Biochemist: Which surface of the bacterial chaperone GrpE does this nanobody cover?

The target sequence is: MTDPIKVTKAYLDILNQVFEIEKKLSALQEPNSIHRNVNKLKEIMEQGLGLQGGDDTPGFVYHNPIGEDYNITRTDCEASIAGDSTENLQITEVIKPIIRLQGAGASFIVQKAVVVVKAKNNQ

The starting nanobody is: QLQLVESGGGLVQAGGSLRLSCTASGSYLTSGWFRQGPGKEREFVAYITGQMLFIYYADSVKGRFTISRDNAKNTLYLQMNSLKSEDTAVYYCAAKAQRAVWWGVWGKGTRVTVSS

Predicted starting complex, target first:
Amino acid sequence: MTDPIKVTKAYLDILNQVFEIEKKLSALQEPNSIHRNVNKLKEIMEQGLGLQGGDDTPGFVYHNPIGEDYNITRTDCEASIAGDSTENLQITEVIKPIIRLQGAGASFIVQKAVVVVKAKNNQ
Amino acid sequence: QLQLVESGGGLVQAGGSLRLSCTASGSYLTSGWFRQGPGKEREFVAYITGQMLFIYYADSVKGRFTISRDNAKNTLYLQMNSLKSEDTAVYYCAAKAQRAVWWGVWGKGTRVTVSS
């Protein structure tokens, strides 16, 4: 018996794992053919399979906000501040990506990113 | 070709229930409910795919609202239980064309007002 809530959670869990692999590969000094496999996995998960004839695709996409500016008006992240300053914050670590349900002319947050933010260097 | 007709909105007391319906013409692969409260941006409520393999709810409605489909009638439903004043909004049905990956069509909306 298929439970669509559990199936959806499993799908999101897999998408989060694709992000984790992508993040770890980006930390390597030299790219290799594994990057192609990860990019293909992301494409498969995000675009769905079969647009006709009963294939059921959820339309979730992820975005890694590493390096972006952070401020309190931002609704797509849950942030922990590293250090004492609350001004000029930048996302320095991404634990979970932003996942959106993507549509024509609209997108909706399904998972907020979990991030660490830190003040930009003031030297 | 995609045409959406929503119904079932109305005035209800807090703790009450309403059932929204949306009939879509043609083929569609996914359907969702969205809402816009007074002075707020439109927000996601619930989502179900055409073969009902995937269902997702916003945290604010999880456990209280149930999305479902009747594919024989081309109809999407939202059963809303334990309604709160915060649920007051215009509720929109959304669908996509059979071959589209994402939503492209919105209904005109049906108003739900929850009084205390």

Structural biologist: It covers GrpE's helix from P4 to L12, an acidic loop around D56 and P58, and a hydrophobic patch including F60, L101, F108 and V110. Numbering is sequential along each chain. All structures and outcomes here are computed, not measured.

Biochemist: With the starting nanobody as our template, is F54Y+R99G worth making?

Structural biologist: Probably not; binding is predicted to fall sharply. The binder's F54 nestles against GrpE's V7, T8, Y11, D56 and P58, while R99 has no steady partner. A hydroxyl may suit that largely nonpolar site poorly, but the variant has no reliable pose, and neither mutation can be singled out.

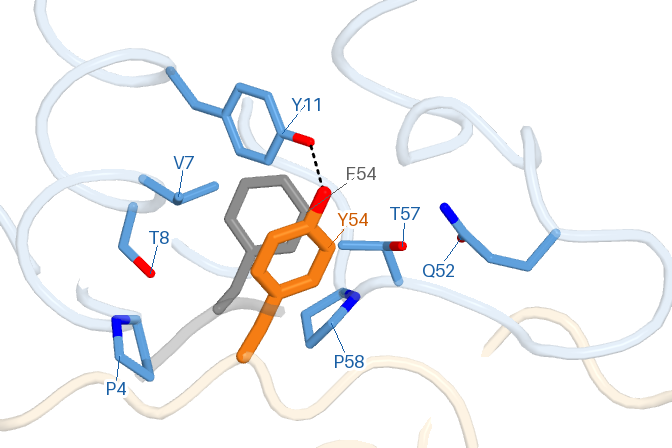
F54Y near GrpE's V7, Y11 and P58, with the old side chain gray, the new one orange and target residues blue. Here and below, any dashes link polar atoms that lie close in one sampled model; the discussion ignores those that don't recur across predictions.

Biochemist: What's the verdict on Y56F: tighter, looser or the same?

Structural biologist: Much looser, by prediction. The binder's Y56 lies against GrpE's T8, L12, F60 and V110, and hydrogen-bonds to the V110 backbone. Phenylalanine lacks only the hydroxyl, yet no convincing complex emerges, suggesting that this bond anchors the ring.

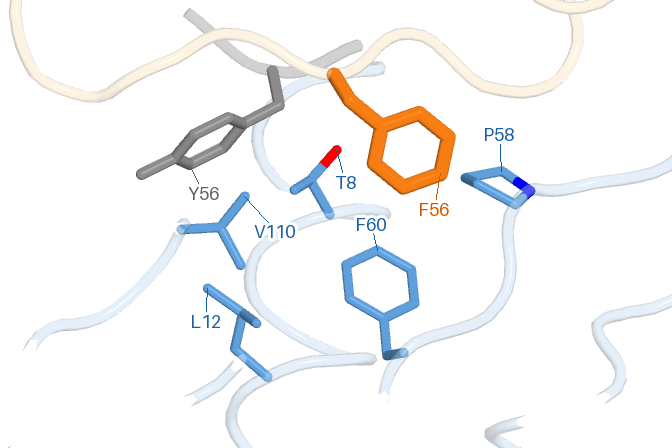
Y56F beside GrpE's T8, L12, F60 and V110.

Biochemist: Is Q51F+R99D favourable or unfavourable?

Structural biologist: Strongly unfavourable, as modelled. The binder's Q51 touches GrpE's G54 and D56, bonding to the latter through its backbone. The variant's placement is uncertain; either a greasy ring or added negative charge could disagree with this acidic loop.

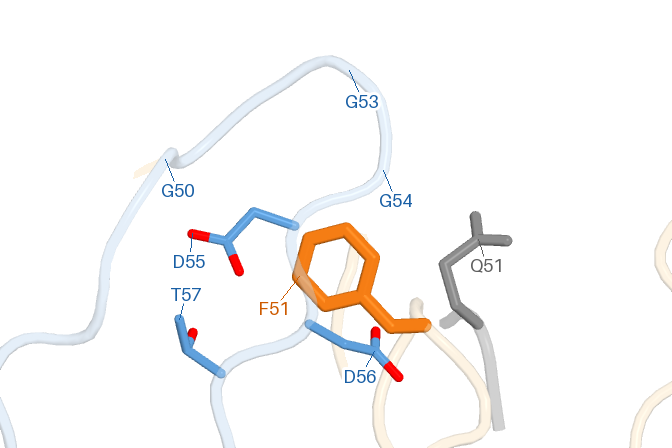
Q51F, overlaid on the template's pose, near GrpE's G54, D55 and D56.

Biochemist: Does Y47V+G50R outperform the template?

Structural biologist: Yes, it is predicted to bind better, and it becomes the template. The binder's Y47 contacts GrpE's L101 and P58, bonding to the P58 backbone, whereas valine only grazes L101. R50 keeps glycine's backbone bond to GrpE's D56. Elsewhere, the binder's T30 gains a bond to GrpE's T57 backbone, while its T49 and L53 lose theirs to D56. The smaller valine may let the loop resettle, or arginine may complement its charge; their contributions aren't separated here.

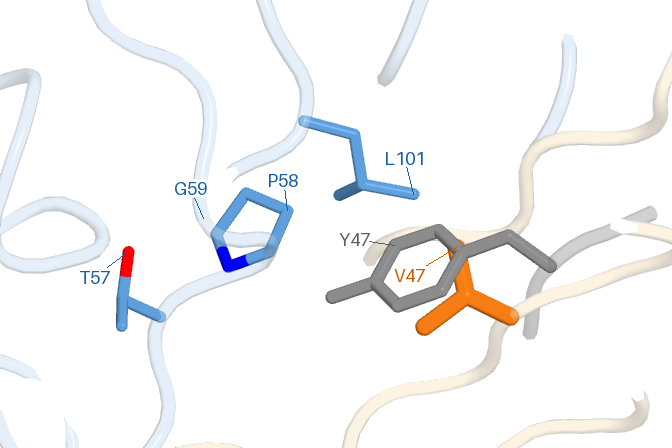
Y47V near GrpE's P58 and L101.

Biochemist: Would it bind better or worse after L29M?

Structural biologist: Better, the prediction says, so L29M joins the template. Leucine touches GrpE's D55; methionine keeps that contact and also reaches Q52, although the binder's W102 loses touch with GrpE's G103. A longer, flexible chain probably follows the loop more closely.

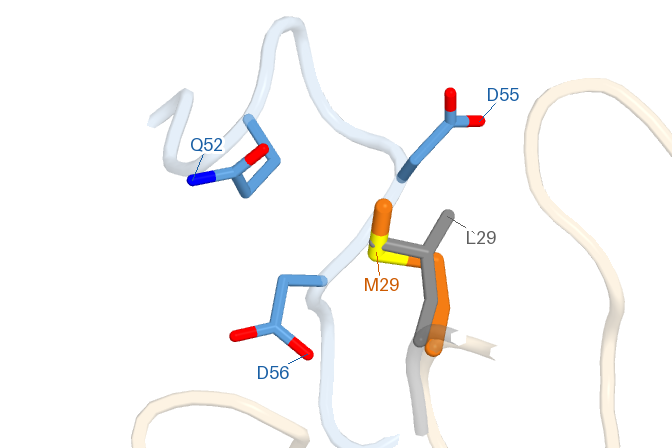
L29M beside GrpE's Q52 and D55.

Biochemist: Would T49I+W103L make it bind any differently?

Structural biologist: Yes, far more weakly, as computed. The binder's T49 fits against GrpE's D56, T57 and P58, while W103 covers GrpE's L101 and G103 and bonds to the Q102 backbone. No dependable pose remains. Isoleucine may crowd the loop, and leucine cannot supply tryptophan's side-chain hydrogen bond.

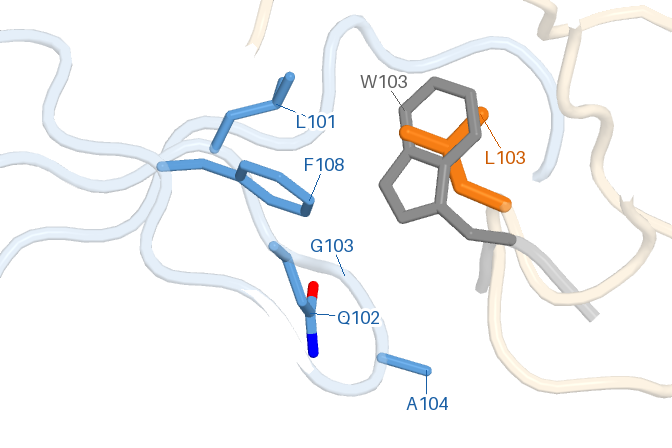
W103L, overlaid on the template's pose, near GrpE's L101, Q102 and G103.

Biochemist: Is I55L+Y56H worthwhile?

Structural biologist: Probably not; a large loss of binding is predicted. The binder's I55 rests on GrpE's P4 and I5, with a backbone bond to T8. The variant cannot be placed reliably. Leucine could fit the helix differently, and histidine may be too short to replace tyrosine's bond to GrpE's V110.

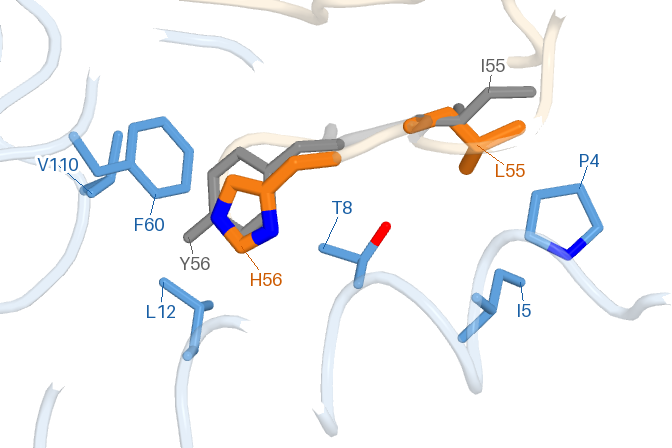
I55L+Y56H near GrpE's P4, I5, T8 and V110.

Biochemist: And Y56M: tighter, looser or unchanged?

Structural biologist: Predicted to be much looser. Methionine still touches GrpE's T8, L12, F60 and V110, but the hydrogen bond disappears, and the binder's M29 and T30 lose their hold on the acidic loop. Hydrophobic contact alone seems insufficient here.

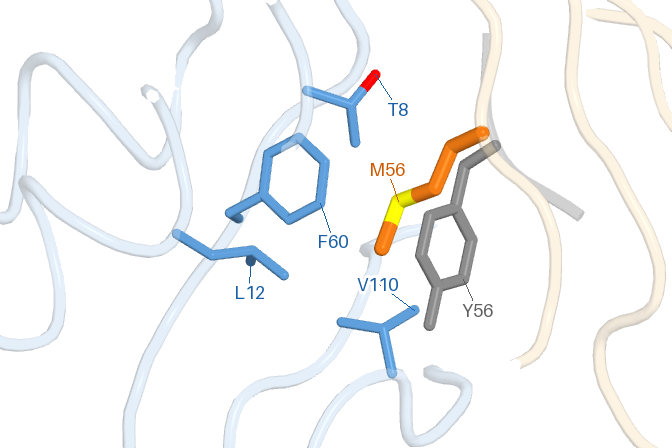
Y56M among GrpE's T8, L12, F60 and V110.

Biochemist: Does R50S help or hinder binding?

Structural biologist: It is predicted to hinder it greatly. Serine keeps the backbone bond to GrpE's D56 and even adds a side-chain bond, so the contacts don't explain the loss. Arginine's longer-range attraction to the acidic loop may be what matters.

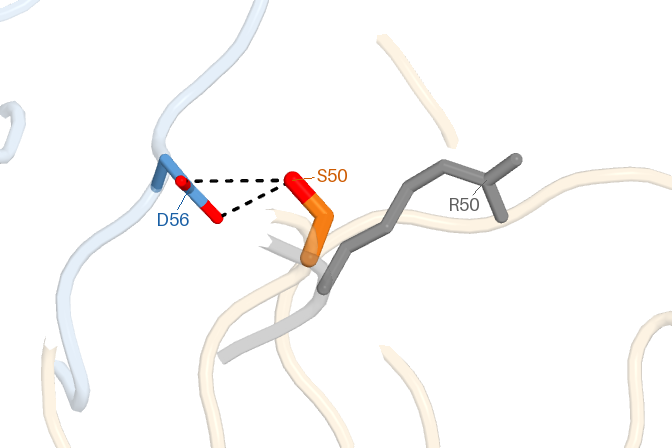
R50S beside GrpE's D56.

Biochemist: Is it fair to say that T30N beats the template?

Structural biologist: No, its predicted binding is far poorer. Asparagine preserves threonine's bond to GrpE's T57 backbone. However, the template's K96 forms a salt bridge with GrpE's D55, and its R99 backbone bonds to that same residue. Both links vanish, suggesting a costly shift despite new contacts nearby.

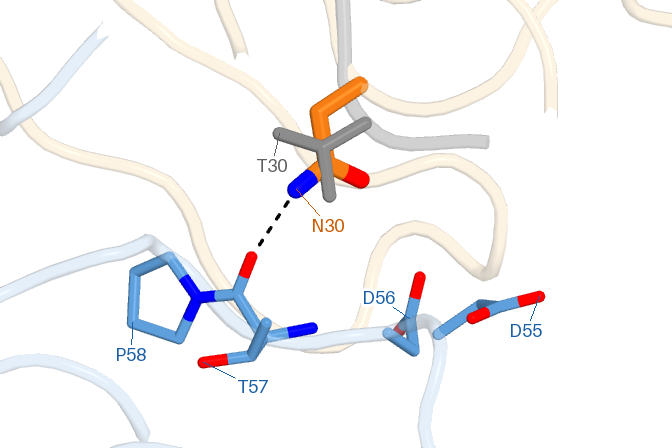
T30N near GrpE's D55, D56 and T57.

Biochemist: Better or worse with F54Y+W103H?

Structural biologist: Worse, according to the prediction. Tyrosine keeps phenylalanine's contacts, reaches GrpE's Q52 and bonds to its G48 backbone. Histidine gives up tryptophan's hold on GrpE's L101, Q102 and G103, merely brushing A104, and the salt bridge to D55 goes too. Those losses may outweigh the gains, though neither mutation is isolated.

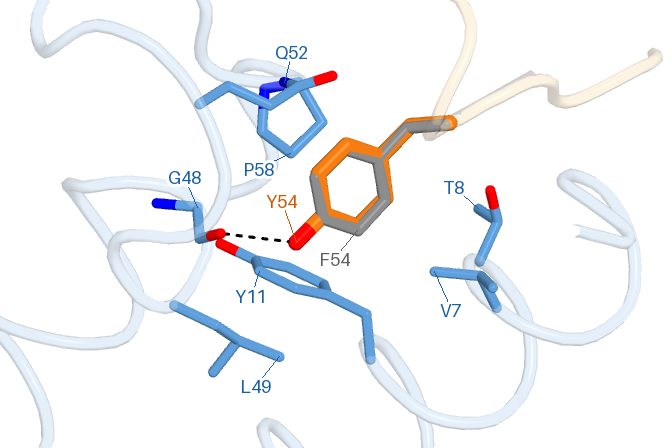
F54Y near GrpE's Y11, G48 and Q52.

Biochemist: Would T49D change binding?

Structural biologist: Yes, it is expected to weaken greatly. Threonine's fit against GrpE's D56, T57 and P58 gives way to a carboxylate close to D56. Repulsion between like charges is the likely cause.

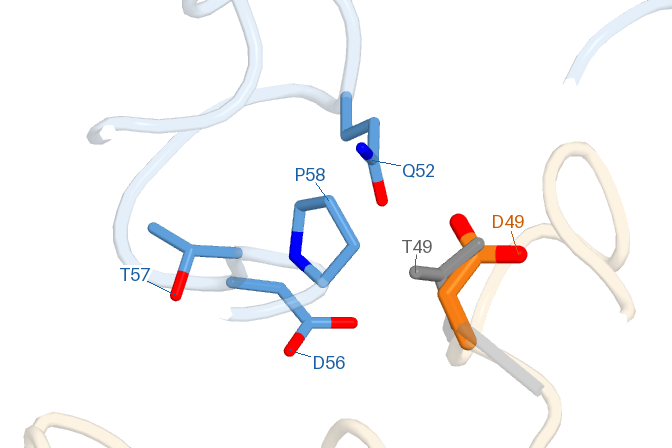
T49D beside GrpE's D56, T57 and P58.

Biochemist: I'm thinking about T49V+Y56V. Worth it?

Structural biologist: Probably not; predicted binding drops steeply, with no trustworthy pose. Valine resembles threonine in shape but offers the acidic loop no hydroxyl. At binder position 56, it removes both the ring and the group that bonds to GrpE's V110. Either mutation could contribute.

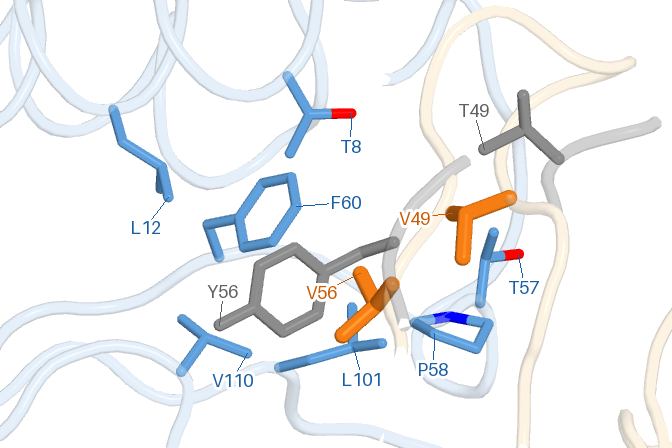
T49V+Y56V near GrpE's T57, P58, F60 and V110.

Biochemist: Your verdict on Y56L?

Structural biologist: Much looser, as modelled. Leucine retains contact with GrpE's T8, F60 and V110, but loses L12 and the hydrogen bond. As with the other replacements here, tyrosine's reach and hydroxyl appear to be missed.

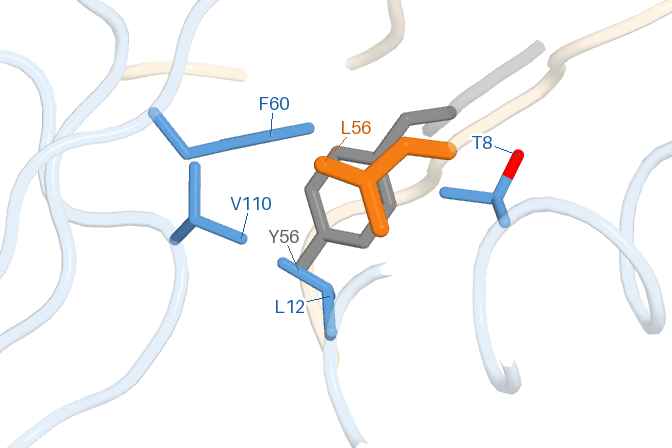
Y56L among GrpE's T8, L12, F60 and V110.

Biochemist: Is R99E favourable or unfavourable?

Structural biologist: Very unfavourable, by prediction. The template's R99 bonds through its backbone to GrpE's D55, whereas glutamate finds no lasting partner. It has the same backbone, so I infer that the reversed charge pushes it away.

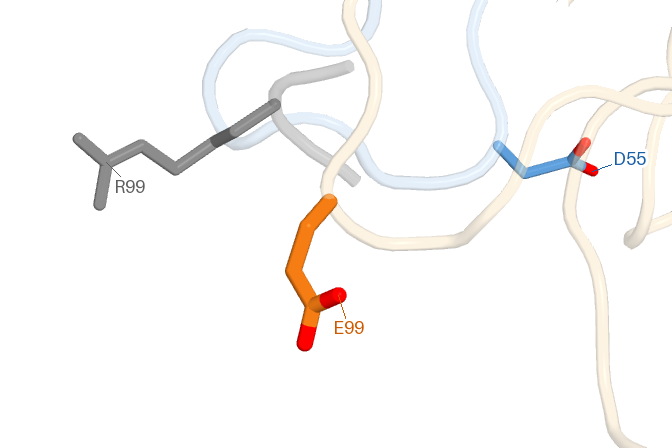
R99E near GrpE's D55.

Biochemist: Does M29N outperform the template?

Structural biologist: No, it is predicted to fall far short. Methionine spans GrpE's Q52 and D55, while asparagine scarcely reaches D55. The binder's R99 and W103 also lose hydrogen bonds. A short, polar side chain apparently supports this loop poorly.

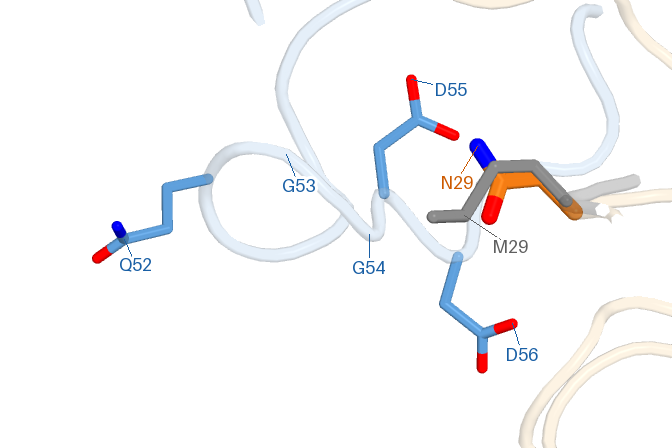
M29N beside GrpE's Q52 and D55.

Biochemist: Would binding be better or worse after T49L?

Structural biologist: Far worse, as computed, and no clear pose emerges. Threonine sits directly against GrpE's D56, T57 and P58, where a bulkier, wholly nonpolar leucine may not fit.

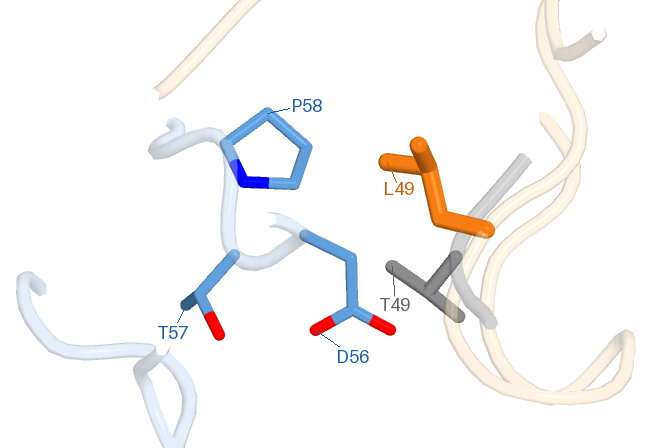
T49L near GrpE's D56, T57 and P58.

Biochemist: Would L53D+K96L make any difference?

Structural biologist: Yes, much weaker binding is predicted. Aspartate puts charge where the binder's L53 meets GrpE's hydrophobic V7, and K96L removes the charge that pairs with GrpE's D55. Both are plausible costs, but the variant's pose is unresolved.

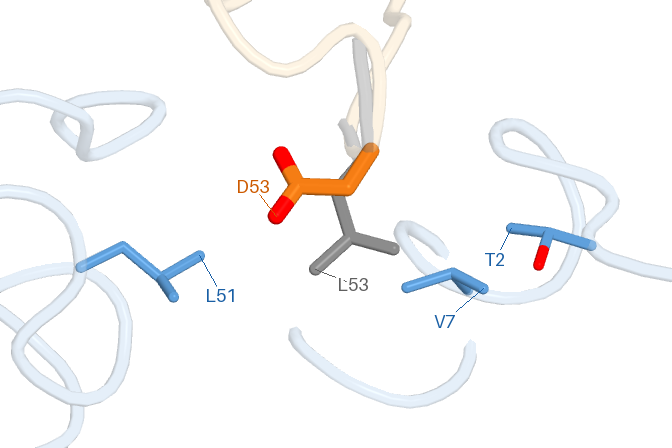
L53D, overlaid on the template's pose, near GrpE's T2, V7 and L51.

Biochemist: Which design comes out best overall?

Structural biologist: The one carrying L29M+Y47V+G50R. It is predicted to bind far better than the starting nanobody, with moderate confidence in its modelled interface.

Its sequence is: QLQLVESGGGLVQAGGSLRLSCTASGSYMTSGWFRQGPGKEREFVAVITRQMLFIYYADSVKGRFTISRDNAKNTLYLQMNSLKSEDTAVYYCAAKAQRAVWWGVWGKGTRVTVSS

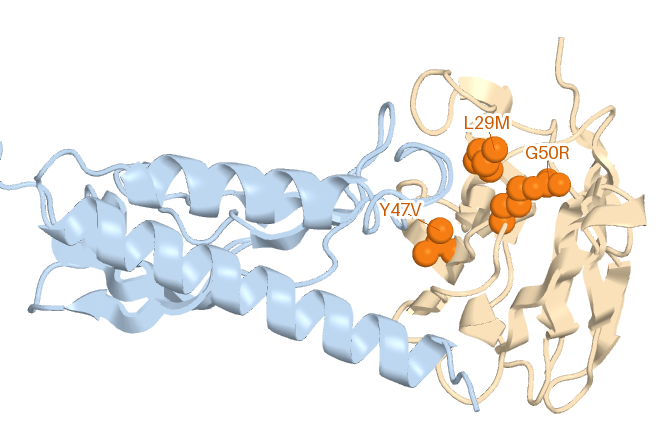
The final complex, with GrpE pale blue, the nanobody pale orange and the L29M+Y47V+G50R side chains as orange spheres.

Biochemist: So what does this target want from a binder?

Structural biologist: Against GrpE's helix, the predictions favour hydrophobic and aromatic side chains: the binder's L53, F54, I55, Y56 and Y57. The clearest preference is for Y56, whose ring covers a nonpolar patch while its hydroxyl reaches the target's backbone. The binder's F34, F44, W102 and W103 cover the region around GrpE's L101, Q102 and F108, though their individual contributions aren't isolated.

Around the acidic loop, the predictions favour a binder with positive charge at R50, K96 and R99, a long, flexible M29, and compact threonines at 30 and 49. Support for V47 and K96 comes only from paired mutations. They argue against acidic residues facing that loop, extra bulk at 49, and replacing Y56, even with a side chain that preserves its hydrophobic contacts.